# Ranking antibody Fv variants against an archaeal MoaD/ThiS family protein

The target is a MoaD/ThiS family protein from Archaea, possibly a single domain of it: MKVRIEFYATLREKYGKSIEVECDSTLRGAFMAAAEKLGKDFLKEVFDERGNFRDDRIITVNGRNIKDEMIEKLSENARIAVFPPVAGG

The starting Fv has a heavy chain (HC) and a light chain (LC), each numbered sequentially: VH: QVQLQESGPGLVKPSETLSLTCTVSGFSVSSYSNHWVRQAPGKGLEWLGVIDRSGRTTYNTPFTSRLTISVDTSKNQFSLKLSSVTAADTAVYYCARESELVIDHWGQGTLVTVSS VL: EIVLTQSPDFQSVTPKEKVTITCRASQSVFIFLHWYQQKPDQSPKLLIKHQETLDSGIPSRFSGSGSGTDFTLTINSLEAEDAATYYCQQQYMDLYTFGQGTKLEIK

Predicted starting complex, target first:
Amino acid sequence: MKVRIEFYATLREKYGKSIEVECDSTLRGAFMAAAEKLGKDFLKEVFDERGNFRDDRIITVNGRNIKDEMIEKLSENARIAVFPPVAGG
Amino acid sequence: QVQLQESGPGLVKPSETLSLTCTVSGFSVSSYSNHWVRQAPGKGLEWLGVIDRSGRTTYNTPFTSRLTISVDTSKNQFSLKLSSVTAADTAVYYCARESELVIDHWGQGTLVTVSS
Amino acid sequence: EIVLTQSPDFQSVTPKEKVTITCRASQSVFIFLHWYQQKPDQSPKLLIKHQETLDSGIPSRFSGSGSGTDFTLTINSLEAEDAATYYCQQQYMDLYTFGQGTKLEIK
Repeated sequence: MKVRIEFYATLREKYGKSIEVECDSTLRGAFMAAAEKLGKDFLKEVFDERGNFRDDRIITVNGRNIKDEMIEKLSENARIAVFPPVAGG
Repeated sequence: QVQLQESGPGLVKPSETLSLTCTVSGFSVSSYSNHWVRQAPGKGLEWLGVIDRSGRTTYNTPFTSRLTISVDTSKNQFSLKLSSVTAADTAVYYCARESELVIDHWGQGTLVTVSS
Repeated sequence: EIVLTQSPDFQSVTPKEKVTITCRASQSVFIFLHWYQQKPDQSPKLLIKHQETLDSGIPSRFSGSGSGTDFTLTINSLEAEDAATYYCQQQYMDLYTFGQGTKLEIK
């Protein structure tokens, strides 16, 4: 399926505004497909060292934060947004 | 339907060049990274190398001087050449496709025997 | 080079048992650890990708877990058709490596 990953703030400078990828129906799969185009180091922006989605930044699917809503399956043309970590203060 | 099929001679003499071709269907050979992996009889899997979507190759360290992987986009094929073979190169050779940073499809494999 | 060491090398198992196979990497492979099943005279088949995700069509009795250097493949209720050799494989760095394999046979 086709999905769009959008990058905000400092991530735009590093990765551009957005990328479209073909993936399976999972958020993990969408990020793997993105890493094929952006490089494996991109995955450190979205996964922690244990392979869980990072919780020190906002990641949304169709405007809904993945911390607040379990995303089991992506829809065709899903919009994924990735934000950098917010500094304290 | 994603498919990969190896072809080439099953018998190669020592010191000669082993040459195999993988014909792919259900995808364009230039749209994915494509791998060669081999398995000596009764042994485990050994990764040989990859050719990526840009045509860049990476080879496993023991093979850097002997291995060439190339692509023919017009025939939807990619190929392996392994020079200066010995009996230690006797194996089943697999071609395989990588998608989403994982090898997801394999060919049937072809046995190549190196013997005088 | 990242070395993957599987345990055990061989296990004789009874149907319906829970089976665990481990894979230890010589250094962290992050999330780039995959599992393959190979039945006699067949090519390998992808089971688990990126640490824990089942490939399409793989039965739910298979699961993957672990992270970094220590990974586990679990078969929760073994079926006779699961008799095969299982390989872990990593692709974190430029060079890809396979574990030595774990052979499962039915008692």

All structures and binding effects described here come from computation, not from measurement.

Trial 1. The predicted outcome of LC Thr53Trp is a loss of binding to the target. In CDR-L2, the threonine only grazes Arg28, on a target helix. The tryptophan variant cannot be placed on the target with confidence, so it is only a guess that the large indole lacks room. The starting Fv remains the working design.

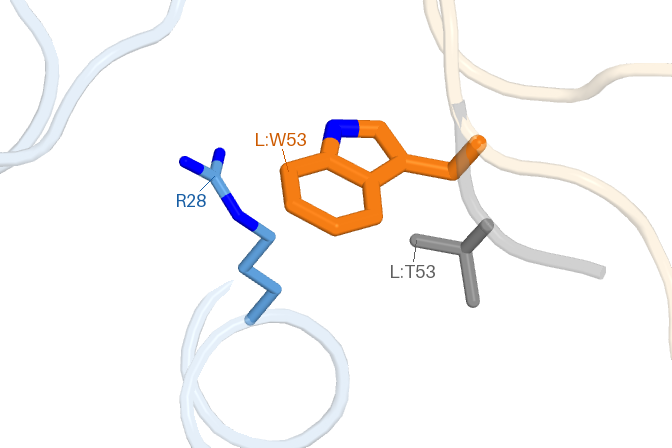
LC Thr53Trp beside target Arg28, with the old side chain in gray, the new one in orange and the target in blue. Only one of the repeated predictions is pictured each time, with dashes for its possible hydrogen bonds; only those that persist from model to model count as bonds in the text.

Trial 2. Relative to the working design, LC Phe30Met is predicted to disfavor complex formation. This CDR-L1 phenylalanine lies against target Leu43, Lys44, Phe47 and Glu49, where a helix gives way to a loop. Methionine yields no reliable model of the complex. It is also hydrophobic, but a flexible chain may cover this patch less well than a flat, rigid ring. Phenylalanine stays.

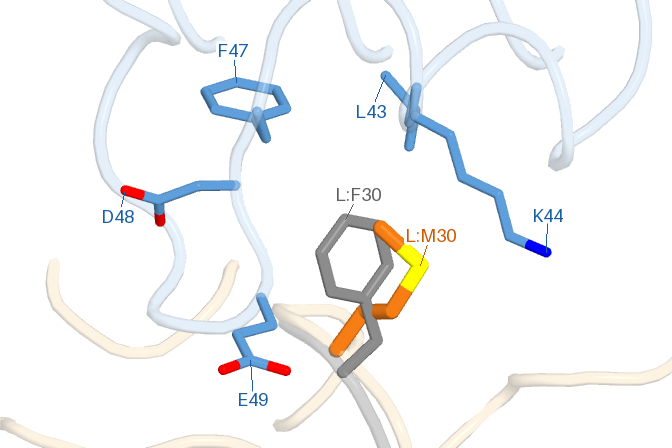
LC Phe30Met with target Leu43, Lys44, Phe47, Asp48 and Glu49.

Trial 3. With LC Gln91Asp, the modelled hold on the target is neither tighter nor looser. Both residues hydrogen-bond to target Lys40 through their own backbone in CDR-L3, a contact that needs no particular side chain. An acid near a lysine might look attractive, but no salt bridge appears, and HC Glu100 loses its packing against target Cys23. The mutation is not kept.

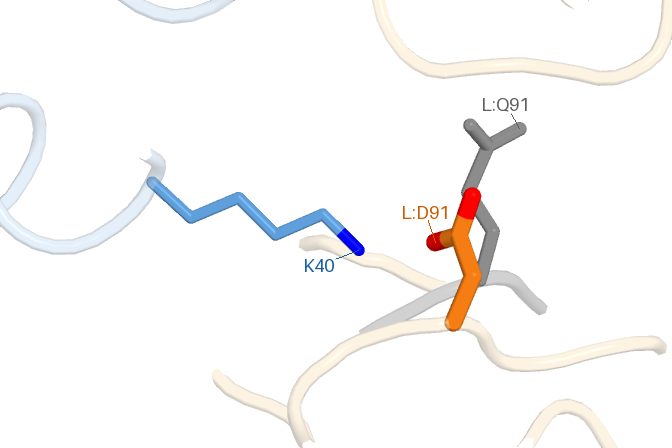
LC Gln91Asp with target Lys40.

Trial 4. HC Arg53Gln and the working design are computed to be about equivalent. The CDR-H2 arginine donates a hydrogen bond to the backbone of target Glu36, whereas glutamine makes no lasting contact. That bond therefore seems to contribute little overall. The working design keeps its arginine.

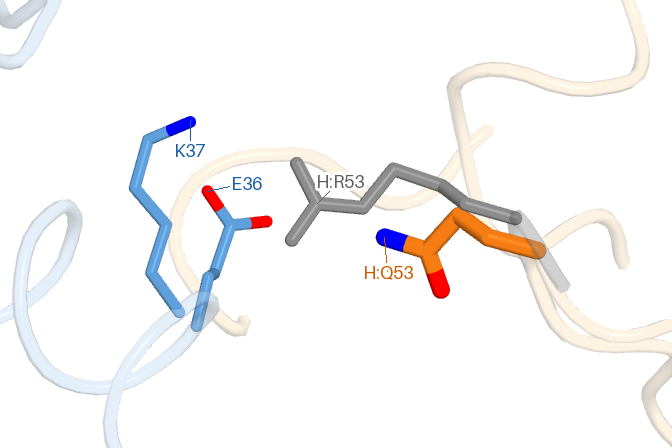
HC Arg53Gln with target Glu36 and Lys37.

Trial 5. The outcome of LC Ile31Pro is a large predicted loss of binding. The CDR-L1 isoleucine rests on the hydrophobic target residues Met32 and Phe47, and no trustworthy arrangement of the complex emerges with proline. Proline restricts the backbone and lacks an amide hydrogen, so it may distort the loop as well as remove that packing. Isoleucine is retained.

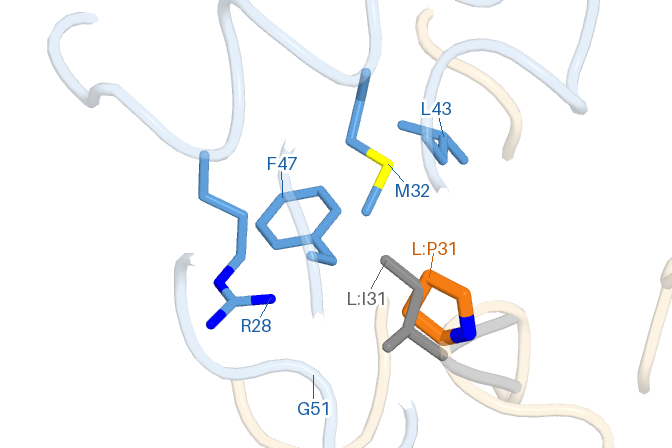
LC Ile31Pro with target Arg28, Met32, Leu43, Phe47 and Gly51.

Trial 6. Compared with the working design, HC Arg53His is expected to make complex formation less favorable. Arginine reaches the backbone of target Glu36, while the histidine variant's position on the target is uncertain. Glutamine gives up the same hydrogen bond at no clear cost, so the penalty probably comes from histidine itself, for reasons the contacts do not reveal. The mutation is dropped.

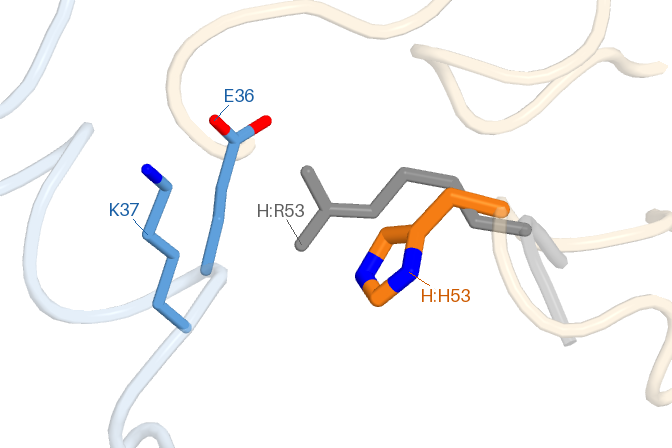
HC Arg53His with target Glu36 and Lys37.

Trial 7. The mutation is LC Gln91Asn, and the predicted hold on the target is tighter. The backbone hydrogen bond to target Lys40 persists, and over in CDR-L2, LC Gln51 gains a hydrogen bond to target Arg28. The benefit may be indirect, with a shorter amide letting the loops settle differently. Aspartate is similar in size but brings no gain, which suggests that neutrality also matters. LC Asn91 enters the working design.

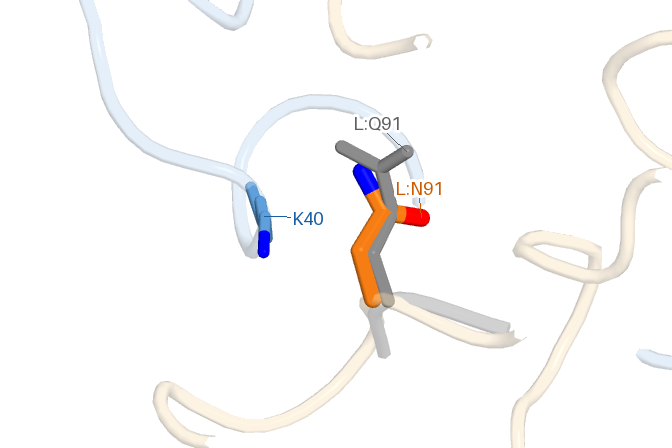
LC Gln91Asn with target Lys40.

Trial 8. LC Phe32Leu is predicted to bind far more strongly than the working design. Like the phenylalanine, the CDR-L1 leucine sits against Lys40 and Leu43 on a target helix. Elsewhere, the backbone of HC Leu101 gains a hydrogen bond to target Glu36, and framework residue LC Ser67 gains one to the backbone of target Glu49, although HC Leu101 no longer packs against target Ala35. A smaller hydrophobic side chain plausibly lets both chains seat more comfortably. The mutation is carried forward.

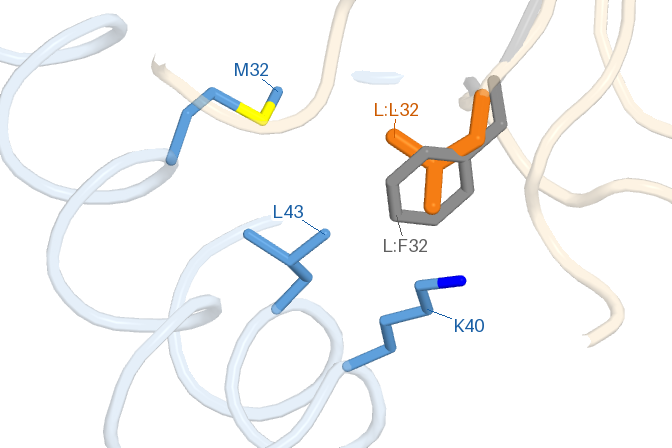
LC Phe32Leu with target Met32, Lys40 and Leu43.

Trial 9. The computed outcome of LC Gln51Leu + LC Glu52Lys is a gain in binding. In CDR-L2, leucine trades glutamine's hydrogen bonds, to target Arg28 and the backbone of target Arg50, for packing against Arg50. Lysine replaces a salt bridge to Arg28 with a nearby like charge, but it also lies against target Gly51 and hydrogen-bonds to target Asn52. LC Ile31 and LC Ser67 now pack against target Glu49, the serine losing its hydrogen bond there, and LC Tyr92 gains a hydrogen bond to target Asp41. A closer fit along the target loop may outweigh the less favorable charges, though neither mutation can be credited alone. Both join the working design.

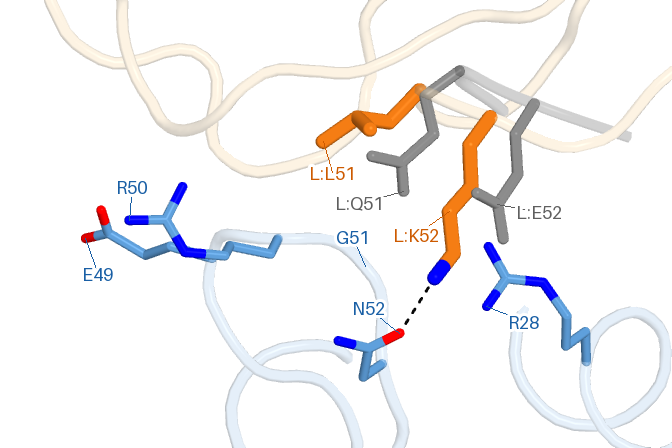
LC Gln51Leu + LC Glu52Lys with target Arg28, Glu49, Arg50, Gly51 and Asn52.

Trial 10. Relative to the working design, HC Glu100Tyr seems to leave predicted complex formation unaffected. The CDR-H3 glutamate touches target Cys23 and Gly29 and hydrogen-bonds to the backbone of target Asp24, close to that residue's negative charge. Tyrosine touches target Cys23 and Ala33 and bonds to the backbone of target Glu22 instead. Both use their own backbone to bond to target Glu36. Although like-charge pairings are relieved, the exchange appears roughly even, and glutamate stays.

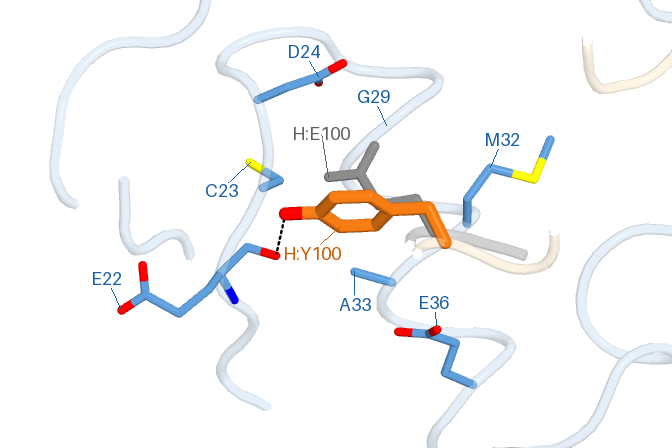
HC Glu100Tyr with target Glu22, Cys23, Asp24, Gly29, Ala33 and Glu36.

Trial 11. With HC Leu101Asp + LC Thr53Phe, the modelled hold on the target is far looser. The CDR-H3 leucine nestles against target Met32, Glu36 and Lys40. Aspartate keeps the backbone hydrogen bond to Glu36, but loses the packing and brings one acid close to another. LC Thr53, which by now hydrogen-bonds to target Arg28, becomes a ring that simply leans on it. Placing a charge in leucine's site is a likely cause, but the trial does not separate the mutations. Neither is kept.

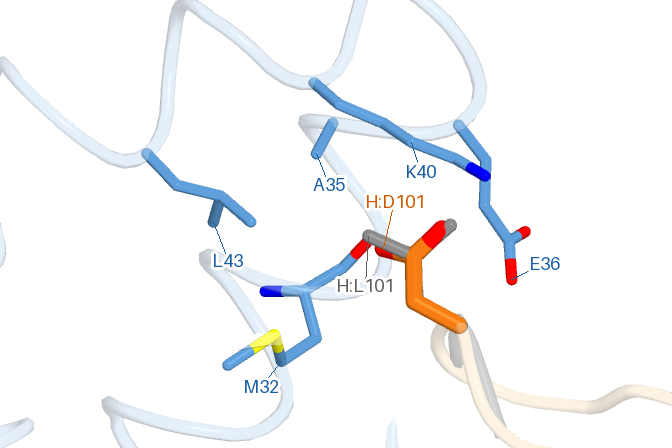
HC Leu101Asp with target Met32, Ala35, Glu36, Lys40 and Leu43.

Trial 12. LC Tyr92Gln is about level with the working design in predicted binding. The CDR-L3 tyrosine hydrogen-bonds to target Asp41 and Lys44 and lies along the lysine, while glutamine only brushes target Lys40 and Asp41. LC Ile31 also loses its contact with target Glu49. The contacts do not explain why these losses cost so little. Tyrosine remains.

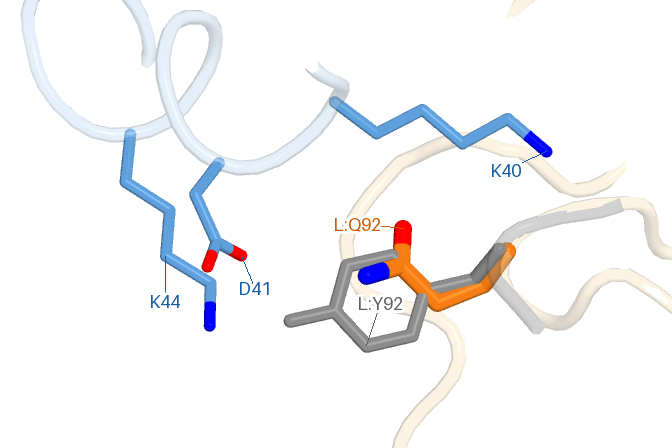
LC Tyr92Gln with target Lys40, Asp41 and Lys44.

Trial 13. The expected outcome of HC Leu101His is a loss of binding. Histidine still packs against target Glu36 and Lys40, and it both touches target Ala35 and bonds to its backbone. However, leucine's contact with target Met32 and its backbone bond to Glu36 disappear, and neighboring HC Glu100 loses its bond to target Asp24 and its packing on target Gly29. As with aspartate, a polar residue seems to suit this site less well than leucine, which stays.

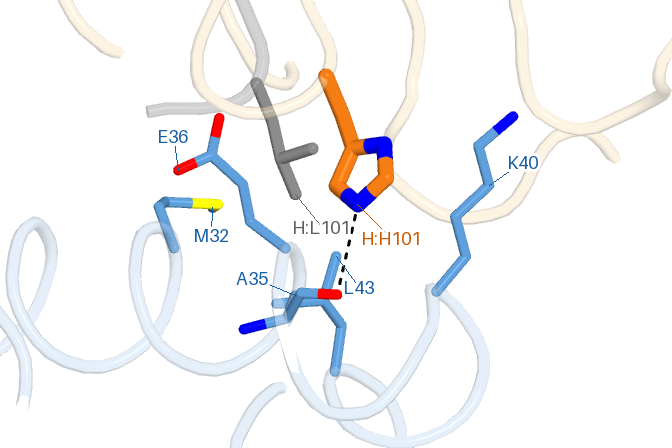
HC Leu101His with target Met32, Ala35, Glu36, Lys40 and Leu43.

Trial 14. Relative to the current working design, LC Ile31Pro is predicted to strongly disfavor complex formation. Isoleucine now contacts target Phe47 and Glu49, whereas proline shifts to target Leu43. LC Phe30 loses its packing against target Leu43 and Lys44, and LC Leu51 loses its packing against target Arg50. These knock-on losses support the loop distortion suggested in trial 5. The working design is unchanged.

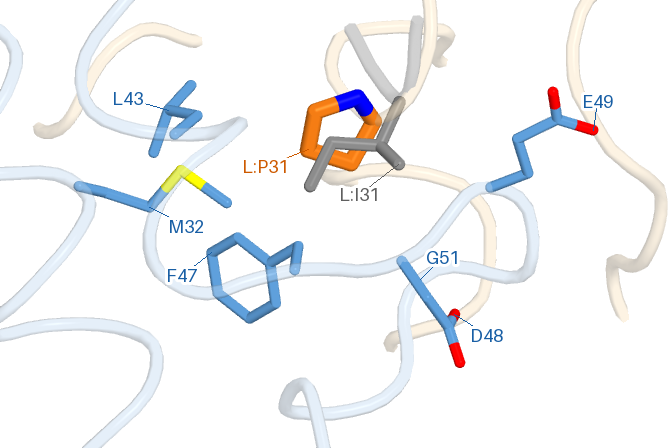
LC Ile31Pro with target Met32, Leu43, Phe47, Asp48, Glu49 and Gly51.

Trial 15. The mutations are LC Ile31Phe + LC Met93Asp, and the computed hold on the target is looser. Phenylalanine keeps the contact with target Phe47 but exchanges target Glu49 for Met32 and Gly51. In CDR-L2, LC His50 and LC Thr53 lose their hydrogen bonds to target Arg28, and LC Lys52 comes away from Gly51. At LC position 93, in CDR-L3, either residue scarcely reaches target Lys40. The larger ring may crowd CDR-L2, though a cost from the aspartate cannot be excluded. Both mutations are set aside.

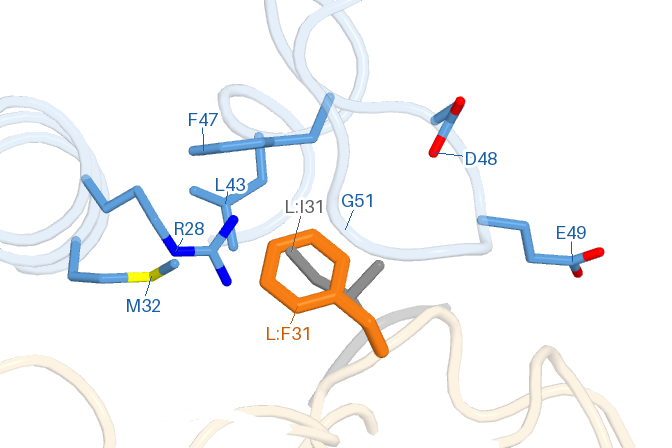
LC Ile31Phe with target Arg28, Met32, Phe47, Glu49 and Gly51.

The best design overall carries LC Phe32Leu + LC Gln51Leu + LC Glu52Lys + LC Gln91Asn. It is predicted to bind far better than the start, and its interface is modelled with confidence.

Its sequence is: VH: QVQLQESGPGLVKPSETLSLTCTVSGFSVSSYSNHWVRQAPGKGLEWLGVIDRSGRTTYNTPFTSRLTISVDTSKNQFSLKLSSVTAADTAVYYCARESELVIDHWGQGTLVTVSS VL: EIVLTQSPDFQSVTPKEKVTITCRASQSVFILLHWYQQKPDQSPKLLIKHLKTLDSGIPSRFSGSGSGTDFTLTINSLEAEDAATYYCQQNYMDLYTFGQGTKLEIK

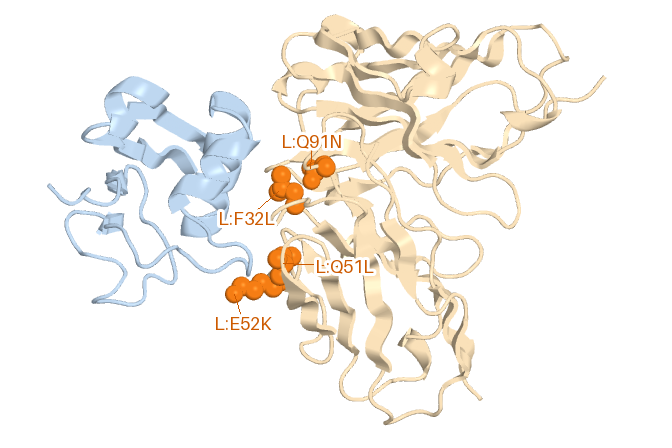
The whole final complex, with the target in pale blue, the binder in pale orange and the side chains that differ from the start as orange spheres.

Against this target, the predictions favor well-fitted hydrophobic side chains on the surface formed by target Met32, Lys40, Leu43 and Phe47. That means phenylalanine at LC 30, isoleucine at LC 31, leucine at HC 101 and leucine at LC 32, where replacing phenylalanine gives the largest predicted gain. They also favor a short, neutral asparagine at LC 91, and LC Leu51 and Lys52 as a pair against the target loop from Arg50 to Asn52. There is more latitude at HC 53 and LC 92, which tolerate glutamine, and at HC 100, which tolerates tyrosine.

The predictions argue strongly against proline at LC 31, and also against polar or acidic replacements at HC 101, methionine at LC 30, tryptophan at LC 53 and histidine at HC 53. Phenylalanine at LC 31 or LC 53 and aspartate at LC 93 deserve caution, though each, like aspartate at HC 101, is tested only alongside another mutation.